# Fitting a helical minibinder to a competence protein from Budvicia aquatica

A binder at this site had to cover a long, chemically uneven surface. The target, a competence protein from Budvicia aquatica, offered hydrophobic side chains on strands and helices, interspersed with charged groups and exposed backbone. The problem was to bury the greasy parts without depriving the polar ones of partners. All structures and binding effects described here were computed, not measured.

Target sequence: MRMLKVFIAYDVNDKIISAKQHQSNSQQSYFCLSCDSPLIWRNNALNEPWFSHELSGAPIEQLRGCTYYDPEVKSNERLAKLRNMAQTLAPVVSTRQWHCSWCGQTHTGVKHCPQCHTDIYCQPIQSDA

The starting binder had 66 residues, forming two helices joined by a loop: SKKYLMDLAKEEFEKQKDSLRDQAREVLKSMEKYGGLTDSEIDILADKMIDIMEIQFIKKIKKLLN

This is the structural model for those sequences.
């Protein structure tokens, strides 16, 4: 199981800390901002520290749902979170026609220019039937 | 400083966005609710989903910084 290196965490006092702000004390406990799992402070010979997920310190499904879980692997736990979010999105599909004032293109559907990738220049065309 | 920690957090989330967006697009395409959408409409919704995740991540950091 692969977890990305972490450079920002919180401690037992709910204080945000970077890996570079760590004081050399092996008694300090750190937690992941994404999944709340325990982290281990690590350093290398070049003094480039990071936090590592303690794999035995959390349920595997909690680690697999973390945003630091290997981005190259499809995680069923991440997909489930995305599916739940997608289920609660407001209906955004519209049959209305839009004119993008930036690129001049016309499209039907949502207020979002498919060429400019933004909604701020979209103006409705069919305000009257 | 608070700005340093916030910038670091945004940078860390940015590294994850492309993979999350690809997975969000895949989820949306698989759902019956969104079966009539164009690829560009799917892209808009995927971007919104990732923006929501980023806002939630940053909101937690702001809460802990105070």
């Amino acid at each position: 199981m692969r977890m990305l290196k972490v450079f920002i965490a919180y401690d037992v006092n709910d204080k945000i800390i970077s890996a570079k702000q760590h004081q050399s004390n092996s008694q300090q406990s750190y937690f992941c901002l994404s999944c709340d799992s325990p982290l281990i402070w690590r350093n290398n010979a070049l003094n480039e520290p990071w936090f590592s997920h303690e794999l035995s310190g959390a349920p595997i499904e909690q680690l697999r749902g973390c945003t630091y879980y290997d981005p190259e692997v499809k995680s069923n736990e991440r997909l489930a979170k995305l599916r739940n979010m997608a289920q609660t999105l407001a209906p955004v599909v519209s049959t209305r026609q839009w004119h993008c004032s930036w690129c001049g293109q016309t499209h039907t559907g949502v207020k979002h220019c498919p060429q400019c990738h933004t909604d701020i220049y979209c103006q409705p065309i069919q305000s009257d039937a | 400083s608070k700005k340093y920690l916030m910038d670091l957090a945004k940078e860390e989330f940015e590294k994850q966005k492309d993979s999350l967006r690809d997975q969000a697009r895949e989820v949306l395409k698989s759902m019956e609710k969104y079966g009539g959408l164009t690829d560009s409409e799917i892209d808009i919704l995927a971007d919104k989903m990732i923006d929501i995740m980023e806002i939630q991540f940053i909101k937690k950091i702001k809460k802990l910084l105070n």

Each round altered the best design so far and was compared with it. Changed residues always belong to the binder, and the partners they touch belong to the target.

## The face of helix 1

The first round made the change Q23->I, at a helix 1 glutamine that rested against the target's L79. This was computed to be unfavorable. Isoleucine touched R78 and L82 instead, so the extra hydrophobicity may simply have traded one contact for others while removing a polar group near an arginine.

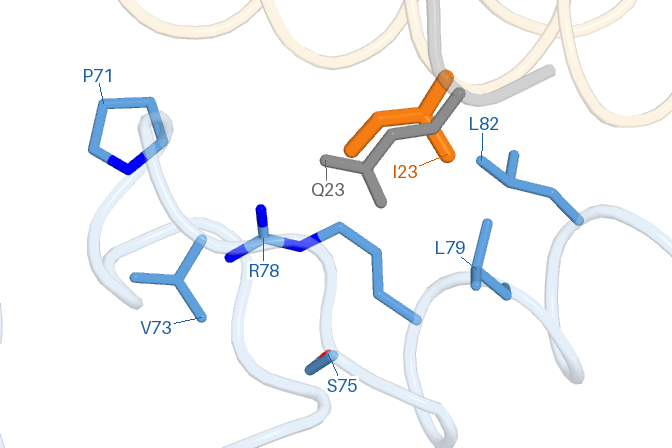
Q23->I beside the target's R78, L79 and L82, with the old side chain in gray, the new one in orange and target residues in blue. Throughout, dashed lines are the polar contacts of just the one model drawn; the description keeps to bonds found in a majority of the models.

Next came E12->L. The glutamate lay against the target's F7 and Y68, hydrogen bonding to the backbone of the former and to the latter's side chain. The variant was expected to be a weaker binder. Leucine found no lasting partner, the pose shifted, and contacts with I8, T67 and L89 disappeared. The carboxylate probably helped hold the binder in register.

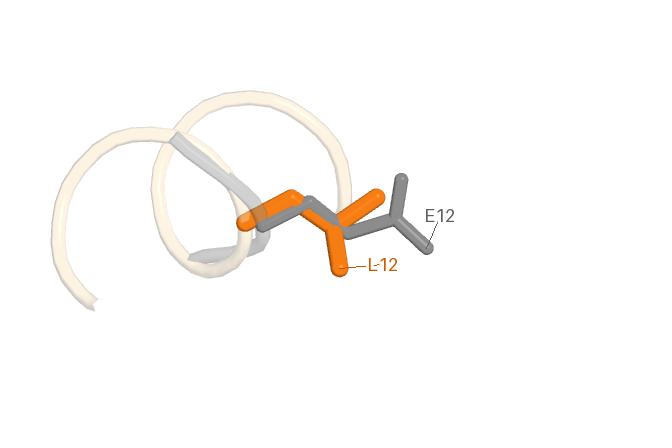
E12->L, with the old binder laid onto the new pose and no target residue near enough to draw.

## The target's strands

Round 3 introduced L64->K near the end of helix 2, where leucine touched the target's Y10, D14 and I16. The change was computed to be strongly favorable, and this became the best design so far. Lysine kept those partners, reached L33 and formed a salt bridge with D14, while helix 1 gained contacts with S18, T67 and R78. Its methylenes could evidently stand in for leucine while its amine paired with the acid.

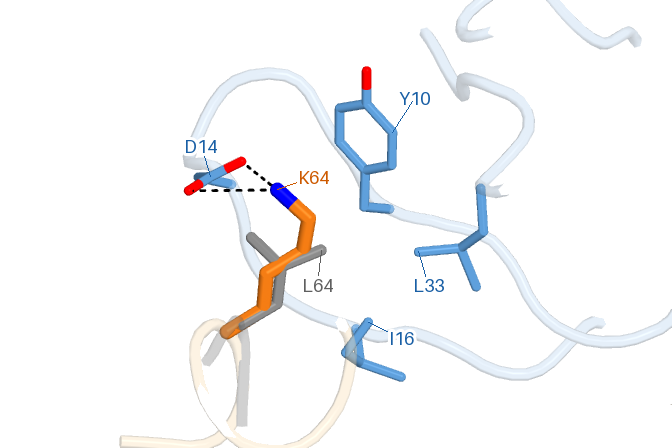
L64->K among the target's Y10, D14, I16 and L33.

Round 4 combined F57->H, at a helix 2 ring that leaned on the target's L33, with K64->M, at the lysine just installed. A much weaker binder was expected. Histidine only grazed Y68, and methionine kept Y10, D14 and I16 but lost L33 and the salt bridge. Helix 1 also lost interactions with S18 and T67. Either change could have been responsible.

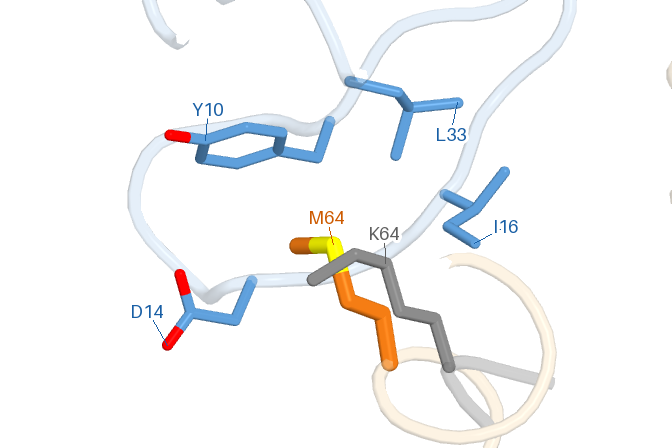
K64->M with the target's Y10, D14, I16 and L33.

Early in helix 1, L5->E replaced a leucine lying over the target's I16 and S18. This was computed to be highly unfavorable. Glutamate still touched I16 and hydrogen bonded to Q21, but gave up S18. The new bond probably could not pay for placing a charge against a hydrophobic strand residue.

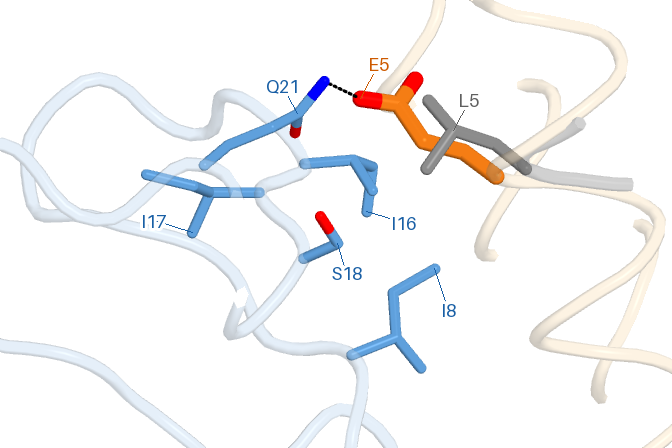
L5->E near the target's I8, I16, S18 and Q21.

## The middle of the interface and the binder's loop

Round 6 paired A24->Q, at a helix 1 alanine that brushed the target's L82, with L37->F, at a loop leucine then without a consistent partner. The pair was expected to give a far weaker binder. The complex could not be modelled reliably, so no contacts could explain the result or separate the changes.

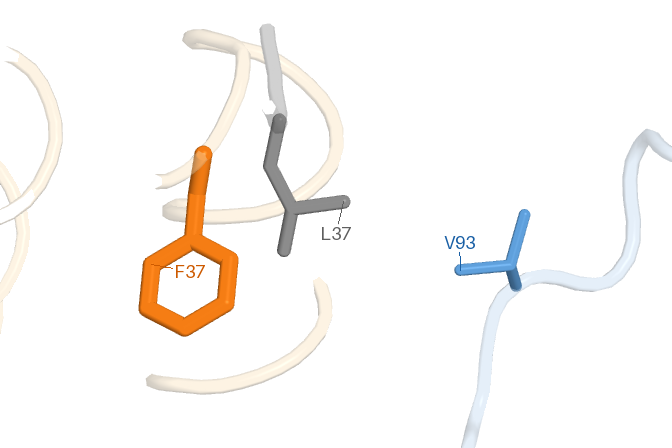
L37->F near the target's V93, with the variant laid onto the earlier design's pose.

In round 7, L20->F enlarged a helix 1 residue touching the target's T67, and Q56->M replaced a helix 2 glutamine at the fringe of M85. Together they were computed to be unfavorable. Phenylalanine still met T67, methionine held no contact, and the binder's Q16 lost its hydrogen bond to T67. The added hydrophobic surface apparently found nothing new to cover.

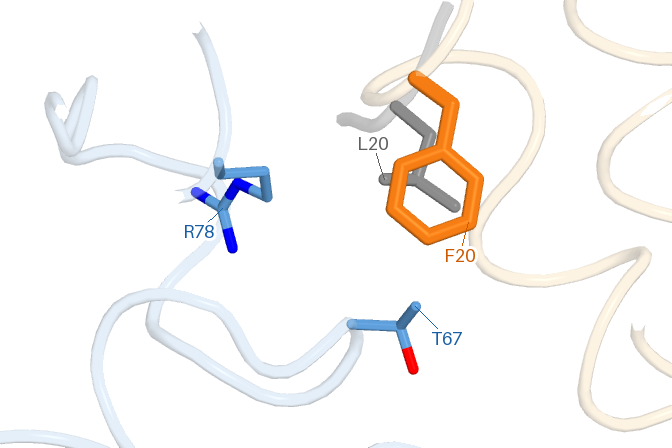
L20->F beside the target's T67 and R78.

The same leucine on T67 underwent L20->M in round 8, along with E41->R at a helix 2 glutamate that had no regular partner. This design was expected to bind more weakly. Methionine only skimmed T67 and L82, and arginine remained unengaged. Looser packing might have contributed, though the charge reversal could not be excluded.

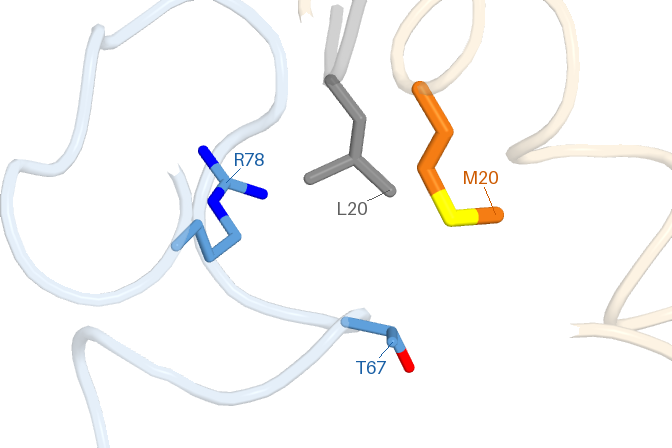
L20->M beside the target's T67 and R78.

Round 9 made E12->R and E26->D in helix 1. E12 was hydrogen bonded to the target's Y68 and the backbone of F7 and I8, while E26 formed a salt bridge with K74. The combination was computed to be very unfavorable, and no trustworthy binding geometry emerged. Arginine was the likelier cause, since it cannot accept hydrogen bonds as a carboxylate does, but this round did not isolate it.

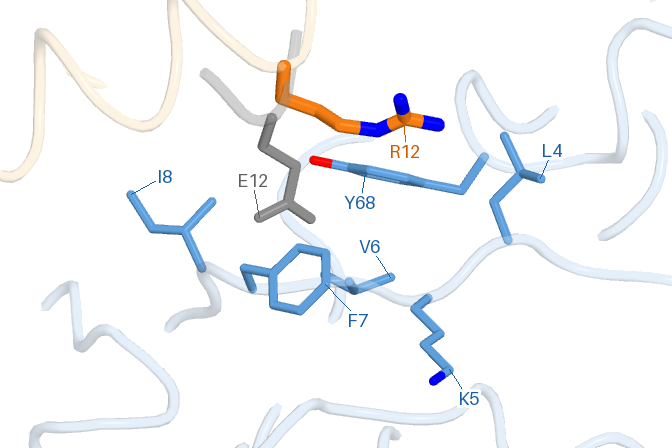
E12->R with the target's F7, I8 and Y68.

Two aromatics entered in round 10: L37->W at the unengaged loop leucine, and M49->F at a helix 2 methionine nestled among the target's L82, M85, A86 and L89. The result was expected to be a much weaker binder. Tryptophan reached V93, phenylalanine kept methionine's partners, and the binder's E41 gained a salt bridge with R96, but its Y34 left A86. The contacts explained little, although the rigid rings may have fitted poorly.

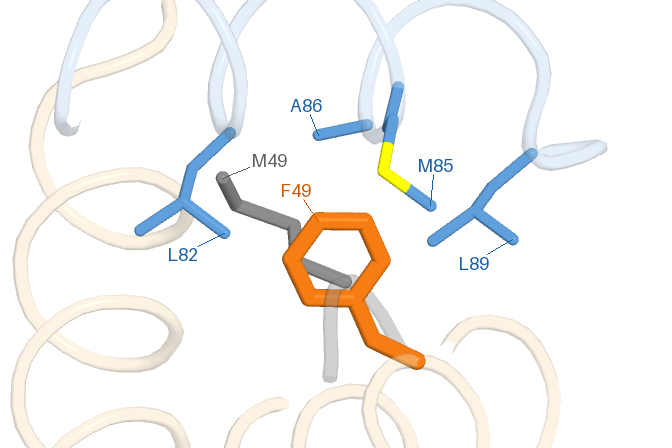
M49->F against the target's L82, M85, A86 and L89.

A24->F then enlarged the alanine that just reached the target's L82. The computed effect was strongly unfavorable. The ring did contact L82, as did the binder's Q23, but M49 lost that partner, L20 lost T67 and Y34 lost A86. The bulk seemed to displace existing packing.

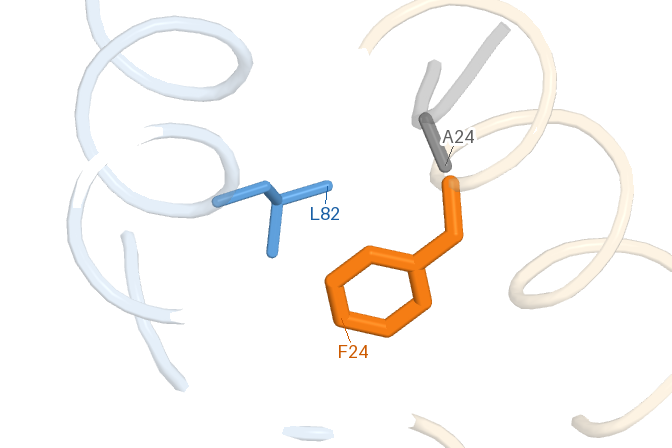
A24->F next to the target's L82.

## Packing around the target's I8 and I16

Round 12 tried A9->V, where a helix 1 alanine lightly touched the target's I8. The variant was expected to be a considerably weaker binder. Valine made fuller contact with I8 and the binder's F57 gained S34, but its L5 and L8 both left S18. The branched side chain, also less suited to a helix, may have levered this end away from the strand.

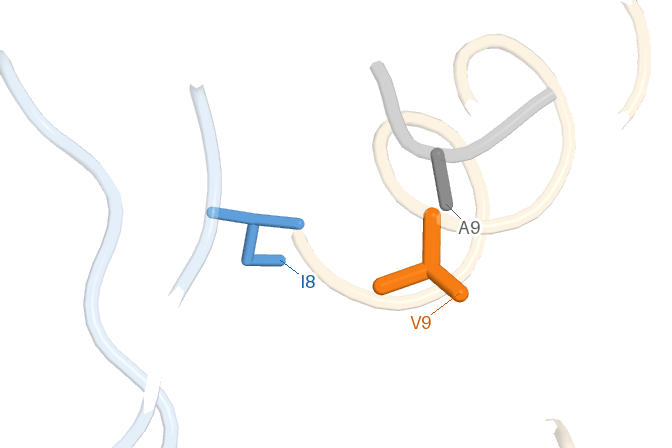
A9->V next to the target's I8.

With I61->L, an isomer replaced the helix 2 residue that spanned the target's I16 and L33. This was computed to be unfavorable. Leucine retained only I16, suggesting that the position of the branch mattered for reaching both.

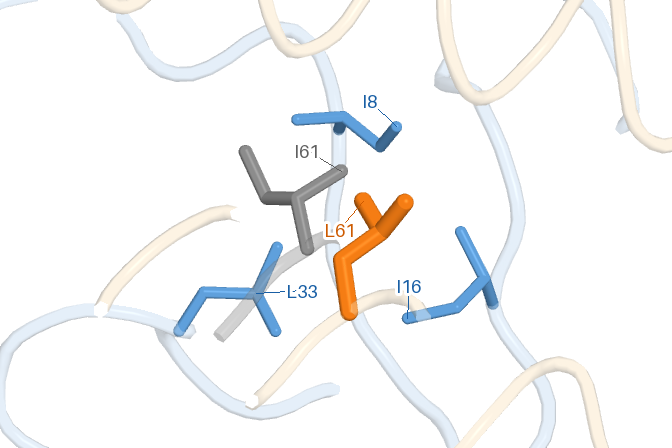
I61->L among the target's I8, I16 and L33.

Round 14 made L65->K, at another helix 2 leucine resting on the target's I16. Binding was expected to be much weaker. The new residue touched K15 and made backbone-to-backbone hydrogen bonds with D14 and I16, but it formed no salt bridge and no longer covered I16. The binder's L5 also lost S18, and K64 lost L33. Unlike its neighbor at 64, this lysine apparently had no charge pairing to offset the lost packing.

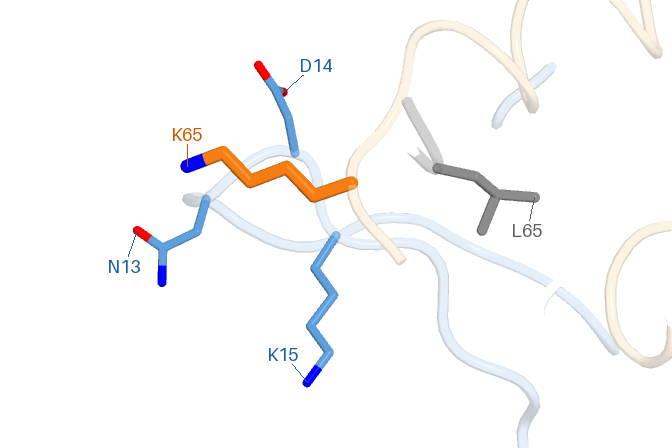
L65->K near the target's N13, D14 and K15, with the old binder laid onto the new pose.

## Helix 2 and the target's loops

Round 15 joined G35->A, at a loop glycine with no sustained target contact, to L45->N, at a helix 2 leucine touching the target's L89 and V92. The pair was computed to be favorable and was carried forward in the new best design so far. Alanine stayed out of contact, while asparagine lay against P91 and V92 and hydrogen bonded to the V92 backbone. The binder's K33 and Y34 gained P91, and K33 bonded to the L89 backbone, although M49 lost L89. An amide suits exposed backbone, but alanine may also have stiffened the binder's loop, so the credit could not be divided.

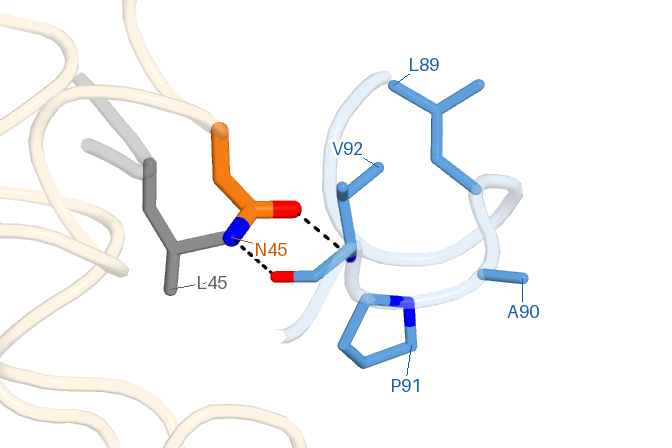
L45->N along the target's L89, A90, P91 and V92.

F57->D put an acid in place of the ring on the target's L33. A far weaker binder was expected. Aspartate kept no contact, and the binder's Y4 and L8 came away from S18, though S19 gained a bond to the P71 backbone. As with histidine earlier, a more polar residue left L33, suggesting a need for hydrophobic bulk here.

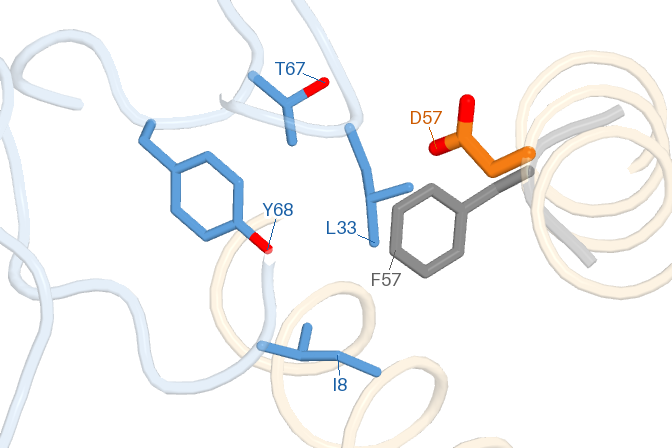
F57->D among the target's I8, L33, T67 and Y68.

Round 17 tested E26->D alone, shortening the helix 1 acid paired with the target's K74. It was computed to be essentially neutral and was not kept. The salt bridge survived, presumably because lysine could flex to meet it. Although the background differed, this pointed further toward E12->R as the problem in round 9.

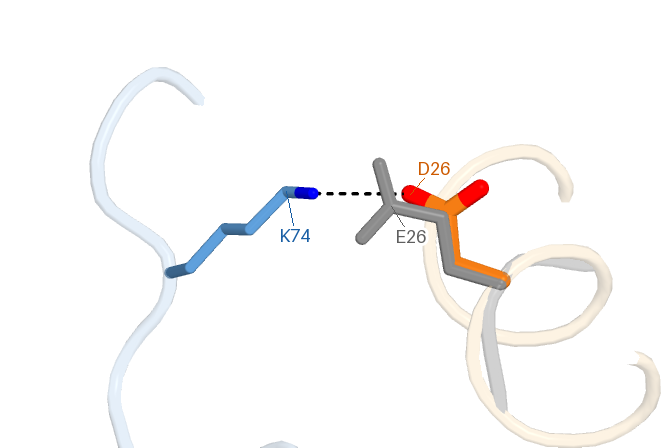
E26->D facing the target's K74.

Round 18 made E41->N and K48->L in helix 2. By then E41 touched the target's V93 and S94, hydrogen bonding to the serine's backbone and side chain, while K48 lay along V92 and bonded to the A90 backbone. The changes were computed to be unfavorable. Asparagine kept V93 and the backbone bond only, and leucine scarcely reached V92. The binder's I44 gained G109 and V110, which probably did not make up for the lost hydrogen bonds.

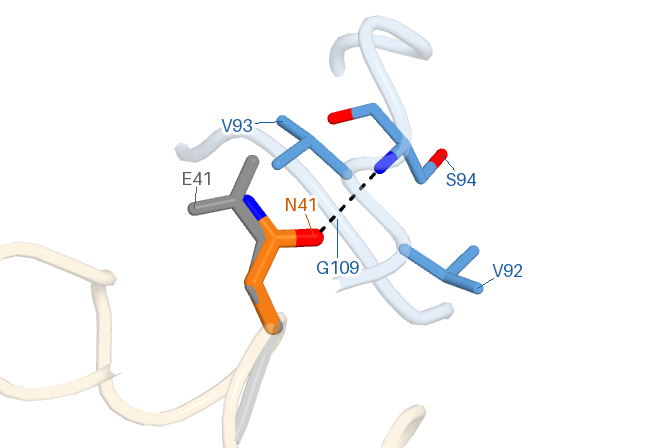
E41->N near the target's V92, V93, S94 and G109, with the old binder laid onto the new pose.

## What the target asked of a binder

The best design overall came from round 15 and carried L64->K, G35->A and L45->N. It had a confidently modelled interface and was expected to be a much stronger binder than the start.

Final sequence: SKKYLMDLAKEEFEKQKDSLRDQAREVLKSMEKYAGLTDSEIDINADKMIDIMEIQFIKKIKKKLN

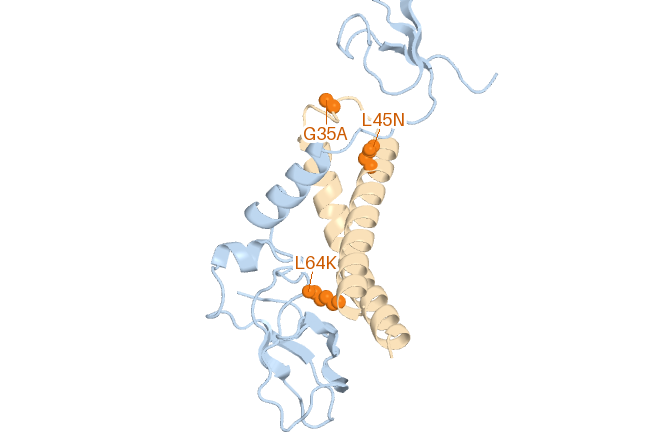
The whole final complex, with the target in pale blue, the binder in pale orange and side chains that differ from the start as orange spheres.

The predictions favored hydrophobic cover for the target's I16 and L33, supplied by the binder's L5, F57, I61 and L65, with lysine at 64 to pack there and pair with D14. In the middle, the binder's V27, M49, I52 and M53 covered the target helix bearing L82 and M85, though these positions were little tested.

Elsewhere they favored polar side chains with definite partners: glutamate at 12 for the target's Y68 and nearby backbone, glutamine at 23 beside R78, and either acid at 26 for K74. Along the target's A90 to S94, the preferred set was the binder's E41, N45 and K48, accompanied by A35, although none was isolated.

What the predictions argued against was enlarging the binder's alanines at 9 and 24, putting charges at 5, 57 or 65, and giving up the acid at 12. Aromatics at 20, 37 and 49 also fared poorly, but only in paired changes. Throughout, a new contact was worth little when it came at the expense of established ones.